# Shaping an antibody Fv against a BRCT domain-containing protein

A glutamate ends the target sequence, offering a negative charge just beyond a helix rich in lysines and hydrophobic side chains. The target is a BRCT domain-containing protein from Ignavibacteria, possibly just one domain of it. All structures and binding effects described here are computed, not measured.

Target: MFSKIIKISLFLFFAASVTNFAQDKLGNDTVDNLVNKLKQKVLLNDTQVKEVTLILSKYSASEKDEVNNIEKKIKKLLDARQKIKFEIIKKDWLKEVIESLE

Starting Fv: VH: QVQLVQSGAEVKKPGSSVKVSCKASGGNYYDIAVSWVRQAPGQGLEWMGGIIPVLDIPNYAQKFQGRVTITADESTSTAYMELSSLRSEDTAVYYCARRLRRRGRREYTIIWGQGTMVTVSS VL: DIQMTQSPSTLSASVGDRVTITCRASQSISNKLAWYQQKPGKAPKLLIYKASNLASGVPSRFSGSGSGTEFTLTISSLQPDDFATYYCQQDDLSTGTFGGGTKVEIK

Numbering runs sequentially along each chain. Binder residues are marked VH or VL; unmarked residues belong to the target.

Initially, that glutamate, Glu102, forms salt bridges with VH Arg99 and VL Lys32. CDR-H2 and CDR-L3 cover the helix around Lys95, while VH Tyr30 lies against the loop from Ala61 to Lys64.

## Trial 1

With VH E107G, VH I110T and VL S94D, the binder is predicted to bind more strongly than the starting design. VL Asp94 replaces serine's hydrogen bond to Lys95 with salt bridges to Lys91 and Lys95. VH Gly107 gains a backbone hydrogen bond to Leu101, where glutamate had no steady contact; VH position 110 remains uninvolved. Charge pairing and a closer backbone approach may both help. All three changes carry forward.

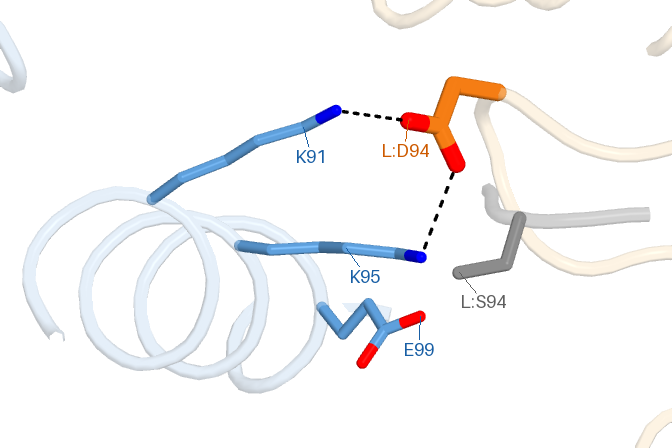
VL S94D near Lys91, Lys95 and Glu99, with the old side chain gray, the new one orange and target residues blue. In every panel, a dashed line is a polar contact in that particular model; the text follows the consensus of the predictions, so the two can differ.

## Trial 2

In a word, the prediction for VH R103H is better. Arginine rests against Ser62 and pairs with Glu63, whereas histidine hydrogen-bonds to the Ser62 backbone. The shorter side chain may fit this loop well enough to outweigh the lost salt bridge. The change is kept.

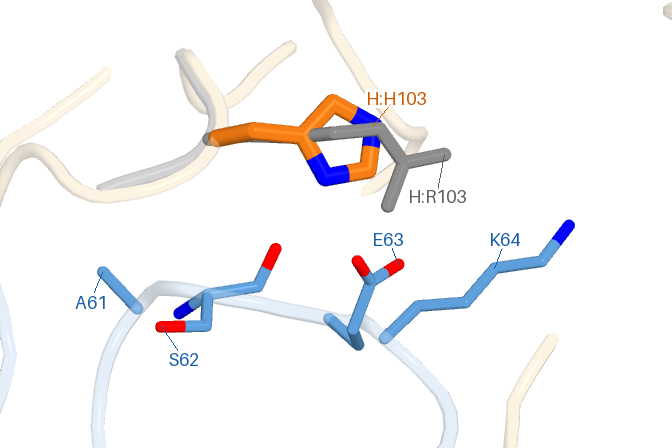
VH R103H beside Ala61, Ser62, Glu63 and Lys64.

## Trial 3

Compared with the best design so far, the binder carrying VH Y30W, VH L55I and VL L93P shows a large loss of predicted affinity. Tryptophan keeps tyrosine's contact with Lys64 but loses Glu63 and the hydrogen bond to the Ala61 backbone. VH Ile55 leaves Leu94 and Ile98 for Val67, while VL Pro93 still meets Lys95 and Glu99. Either VH change could explain the loss, and nothing is kept.

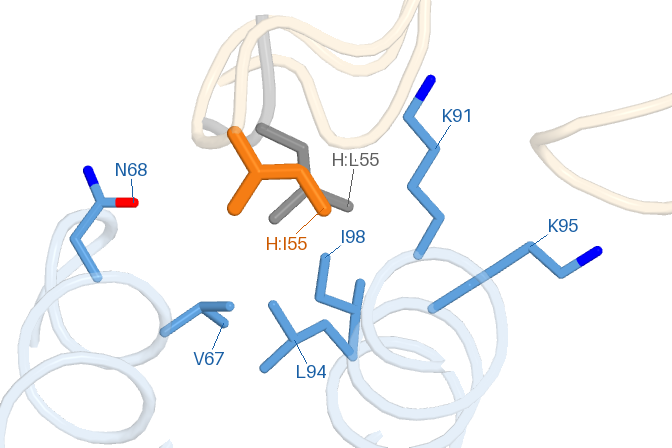
VH L55I among Val67, Leu94 and Ile98.

## Trial 4

Relative to the best design so far, VH Y30W, G104Y and Y108W make the modelled interaction much weaker. VH Trp30 again holds only Lys64. VH Tyr104 leans on Ser62 but loses glycine's backbone hydrogen bond to Ala61, while VH Trp108 preserves contact with Glu102. Larger rings apparently cannot replace the bonds to Ala61, and the set is dropped.

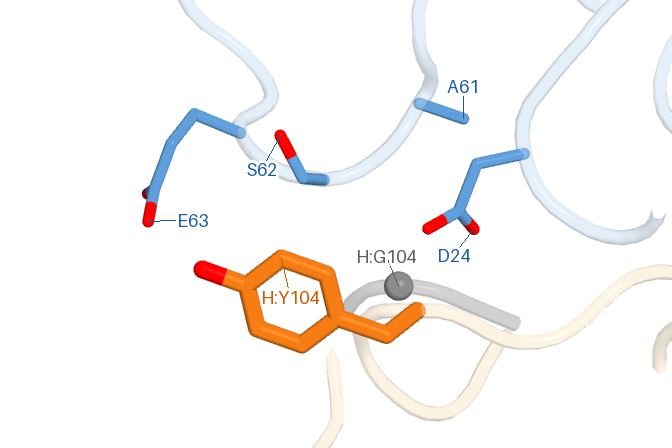
VH G104Y near Asp24, Ala61, Ser62 and Glu63.

## Trial 5

With VH I52W, VL D92Y and VL D94Q, predicted binding is far weaker than for the best design so far. Previously VH Ile52 lay against Lys95, both aspartates paired with it, and VL Asp94 also reached Lys91. The variant cannot be placed reliably, so crowding and lost charge pairing are only inferences. It is discarded.

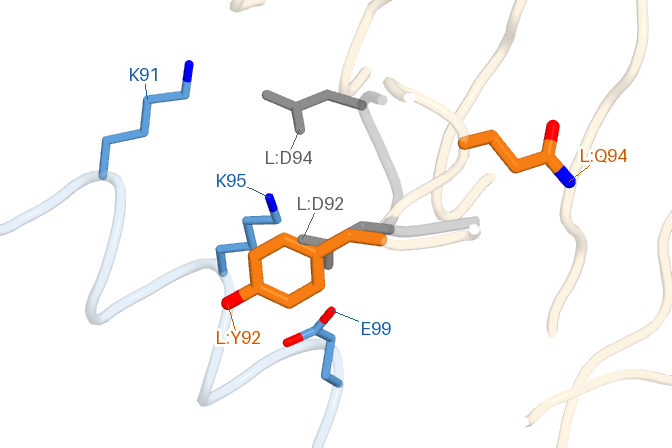
VL D92Y and D94Q, overlaid on the earlier pose, near Lys91, Lys95 and Glu99.

## Trial 6

For VH I57V and G104L, the computed verdict is much worse. Valine retains isoleucine's contact with Lys91, but leucine loses the Ala61 backbone bond and merely grazes Asn20 and Asp24. VH Arg101 also loses its salt bridge to Glu102, as it does in trial 4, suggesting that replacing this glycine distorts CDR-H3. Neither change stays.

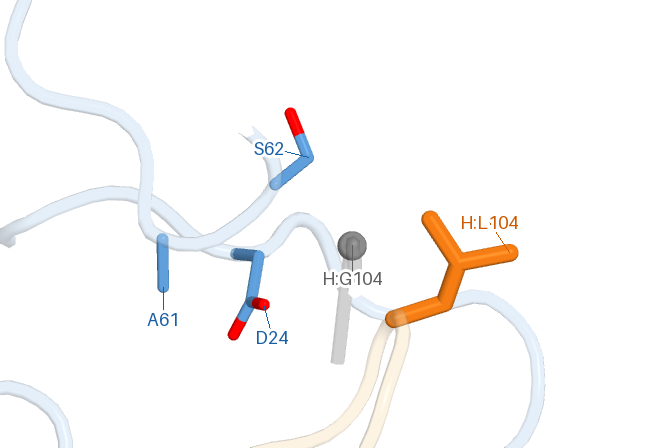
VH G104L near Asp24, Ala61 and Ser62.

## Trial 7

Against the best design so far, the binder carrying VH G107V, VL L93G and VL D94E shows a steep fall in predicted affinity. No dependable structure emerges. Valine may hinder the backbone bond to Leu101, glycine removes the side chain covering Lys95 and Glu99, and glutamate may be too long for aspartate's salt bridges. The set is rejected.

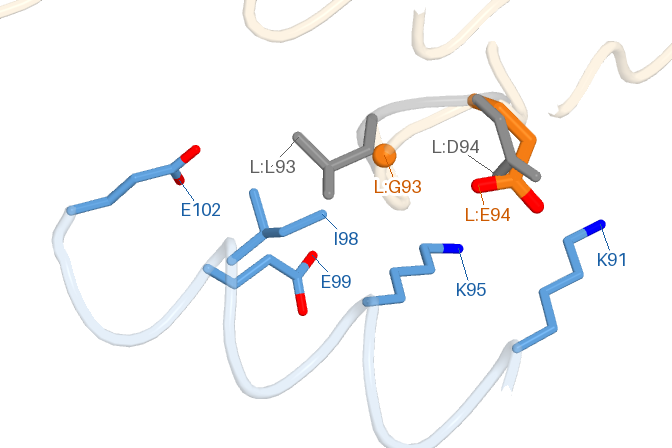
VL D94E and L93G, overlaid on the earlier pose, near Lys91, Lys95, Ile98 and Glu99.

## Trial 8

VH I57M, VH R101E and VL D92N make the predicted interaction far weaker than that of the best design so far. VH Arg101 had touched Ala61 and Leu101, bonded to the Ile98 backbone and paired with Glu102, which glutamate would probably repel. The other changes alter a Lys91 contact and remove a charge facing Lys95. The variant's pose is uncertain, leaving the cause unresolved, and none is kept.

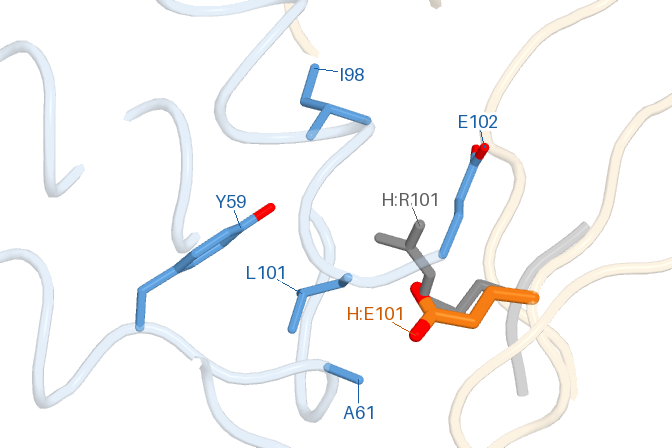
VH R101E, overlaid on the earlier pose, near Ala61, Ile98, Leu101 and Glu102.

## Trial 9

With VH H103T and VL K50Y, the binder is expected to bind more weakly than the best design so far. Threonine loses histidine's bond to the Ser62 backbone. Tyrosine hydrogen-bonds to Glu102, which lysine only brushed, but this apparently fails to compensate. Both are dropped.

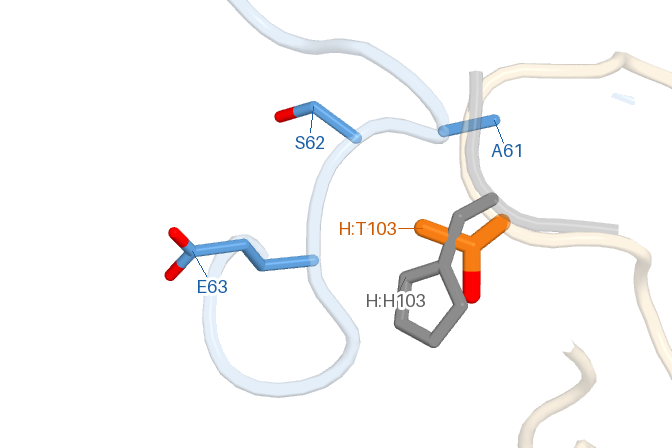
VH H103T beside Ala61, Ser62 and Glu63.

## Trial 10

In brief, VH I52V, VH R99K and VL K32Q give a much worse prediction. Valine scarcely reaches Lys95, where isoleucine fitted closely. VH Lys99 loses arginine's salt bridge to Glu102, and VL Gln32 loses lysine's bridge to its current partner, Glu99. VH Arg101 also stops pairing with Glu102. Reach may matter as well as charge; the changes are set aside.

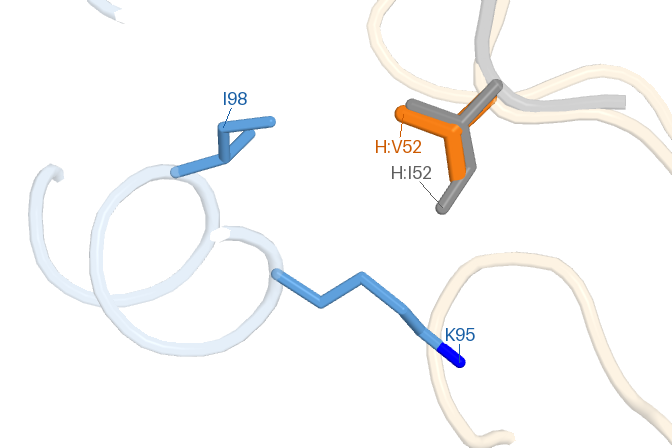
VH I52V beside Lys95 and Ile98.

## Trial 11

Compared with the best design so far, the binder carrying VH V54K, VH H103P and VL D94S loses predicted affinity. Lysine meets Glu66 in place of valine's Val67 and Asn68, proline gives up the Ser62 bond, and serine trades the salt bridges to Lys91 and Lys95 for a hydrogen bond to Lys95. Each could contribute, and none carries forward.

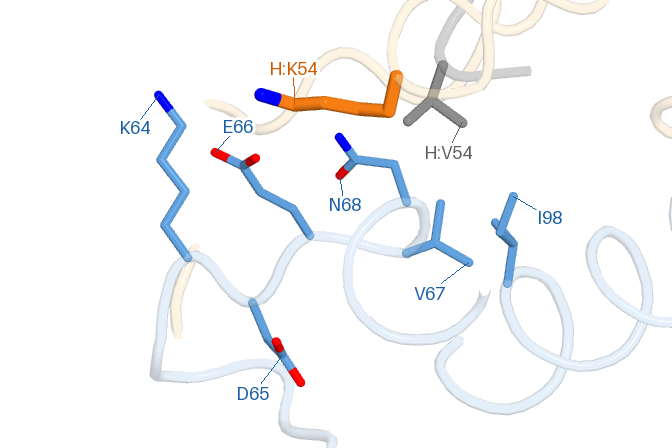
VH V54K near Glu66, Val67 and Asn68.

## Trial 12

Relative to the best design so far, VH Y30R and L55I greatly weaken the modelled interaction. Arginine loses the Ala61 hydrogen bond and only skims Glu63 and Lys64. Isoleucine keeps Leu94 but exchanges Ile98 for Lys91. Ile98 contact is also lost in trial 3, hinting that leucine's shape fits better. Both changes are discarded.

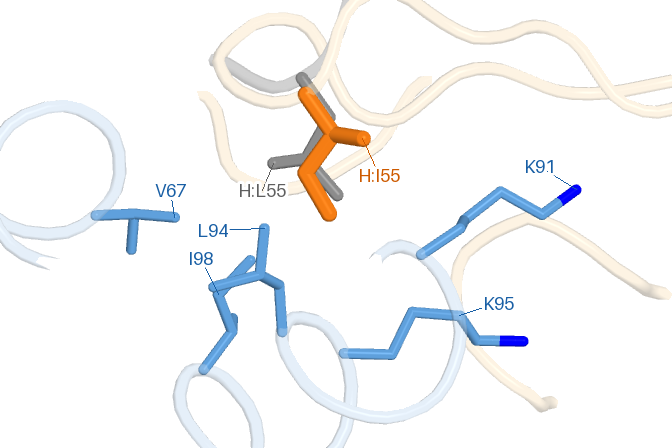
VH L55I among Val67, Lys91, Leu94 and Ile98.

## Trial 13

With VH V54I, G104V and R106Y, computed binding is far weaker than for the best design so far. The original residues hydrogen-bond to Asn68, Ala61 and, for arginine, the backbones of Lys25 and Ser100. The replacements may disrupt that network, though their positions are too uncertain to tell. They are not retained.

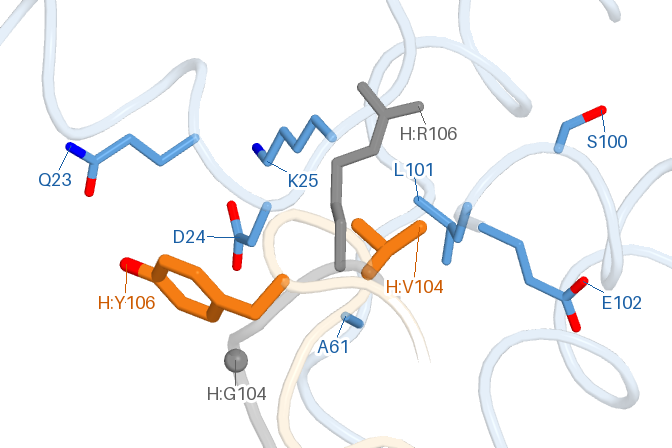
VH R106Y and G104V, overlaid on the earlier pose, near Asp24, Lys25, Ala61 and Ser100.

## Trial 14

The one-word prediction for VL K32G is worse. Glycine removes the salt bridge to Glu99, and VL Asp92 loses a backbone hydrogen bond to Lys95. Because this change stands alone, the loss traces to the lysine, plausibly through its charge. The lysine stays.

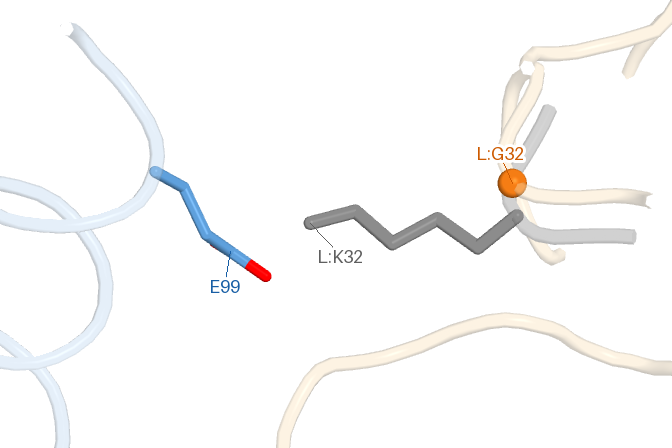
VL K32G opposite Glu99.

## Trial 15

Compared with the best design so far, the binder carrying VH N28D and D31T gains predicted affinity. Neither position steadily touches the target, before or after. Elsewhere, VH Tyr30 settles against Ala61 and VL Lys50 against Glu102, while VL Asp94 loses its Lys91 bridge and VL Asp92 its backbone bond to Lys95. These contacts do not clearly explain the gain; moving a negative charge within CDR-H1 may act indirectly. Both changes are kept.

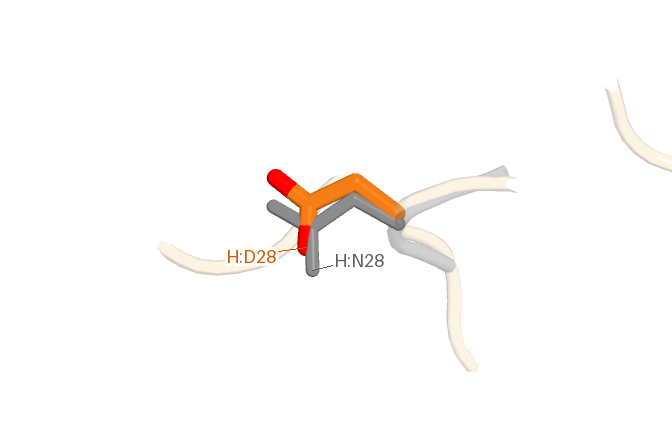
VH N28D, with no target residue close enough to draw.

## What the target wants

The best design overall combines trials 1, 2 and 15. It has a confidently modelled interface and is predicted to bind far better than the start.

Final Fv: VH: QVQLVQSGAEVKKPGSSVKVSCKASGGDYYTIAVSWVRQAPGQGLEWMGGIIPVLDIPNYAQKFQGRVTITADESTSTAYMELSSLRSEDTAVYYCARRLRRHGRRGYTTIWGQGTMVTVSS VL: DIQMTQSPSTLSASVGDRVTITCRASQSISNKLAWYQQKPGKAPKLLIYKASNLASGVPSRFSGSGSGTEFTLTISSLQPDDFATYYCQQDDLDTGTFGGGTKVEIK

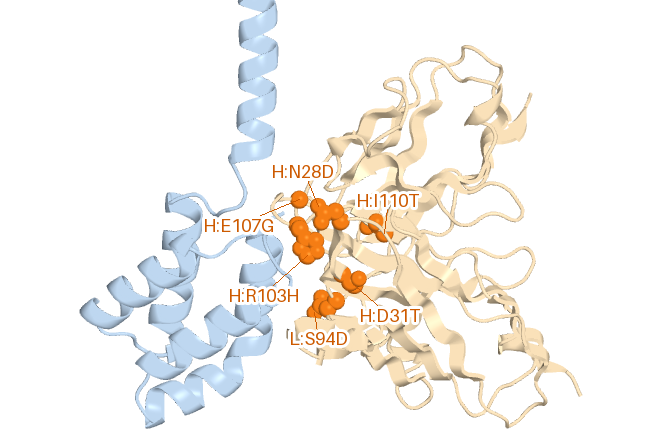
The final complex, with the target pale blue, the binder pale orange and side chains that differ from the start as orange spheres.

The predictions favor positive side chains around the target's acidic end: VH Arg99 and Arg101 at Glu102, and VL Lys32 at Glu99. Along the helix, they favor VL Asp94 opposite Lys95, with aliphatic packing from VH Ile52, VH Leu55, VH Ile57 and VL Leu93. VH Val54 covers nearby Val67.

Exposed target backbone is best met by the hydrogen-bonding side chains of VH Tyr30, His103 and Arg106, and by glycines at VH positions 104 and 107. Away from direct contact, VH Asp28 and Thr31 are favored as a pair.

The predictions argue against enlarging those glycines, removing or reversing the charges facing Lys95, Glu99 and Glu102, or replacing VH Tyr30. Only VH R103H and VL K32G are tested alone, so the other preferences are inferred from grouped changes and their contacts.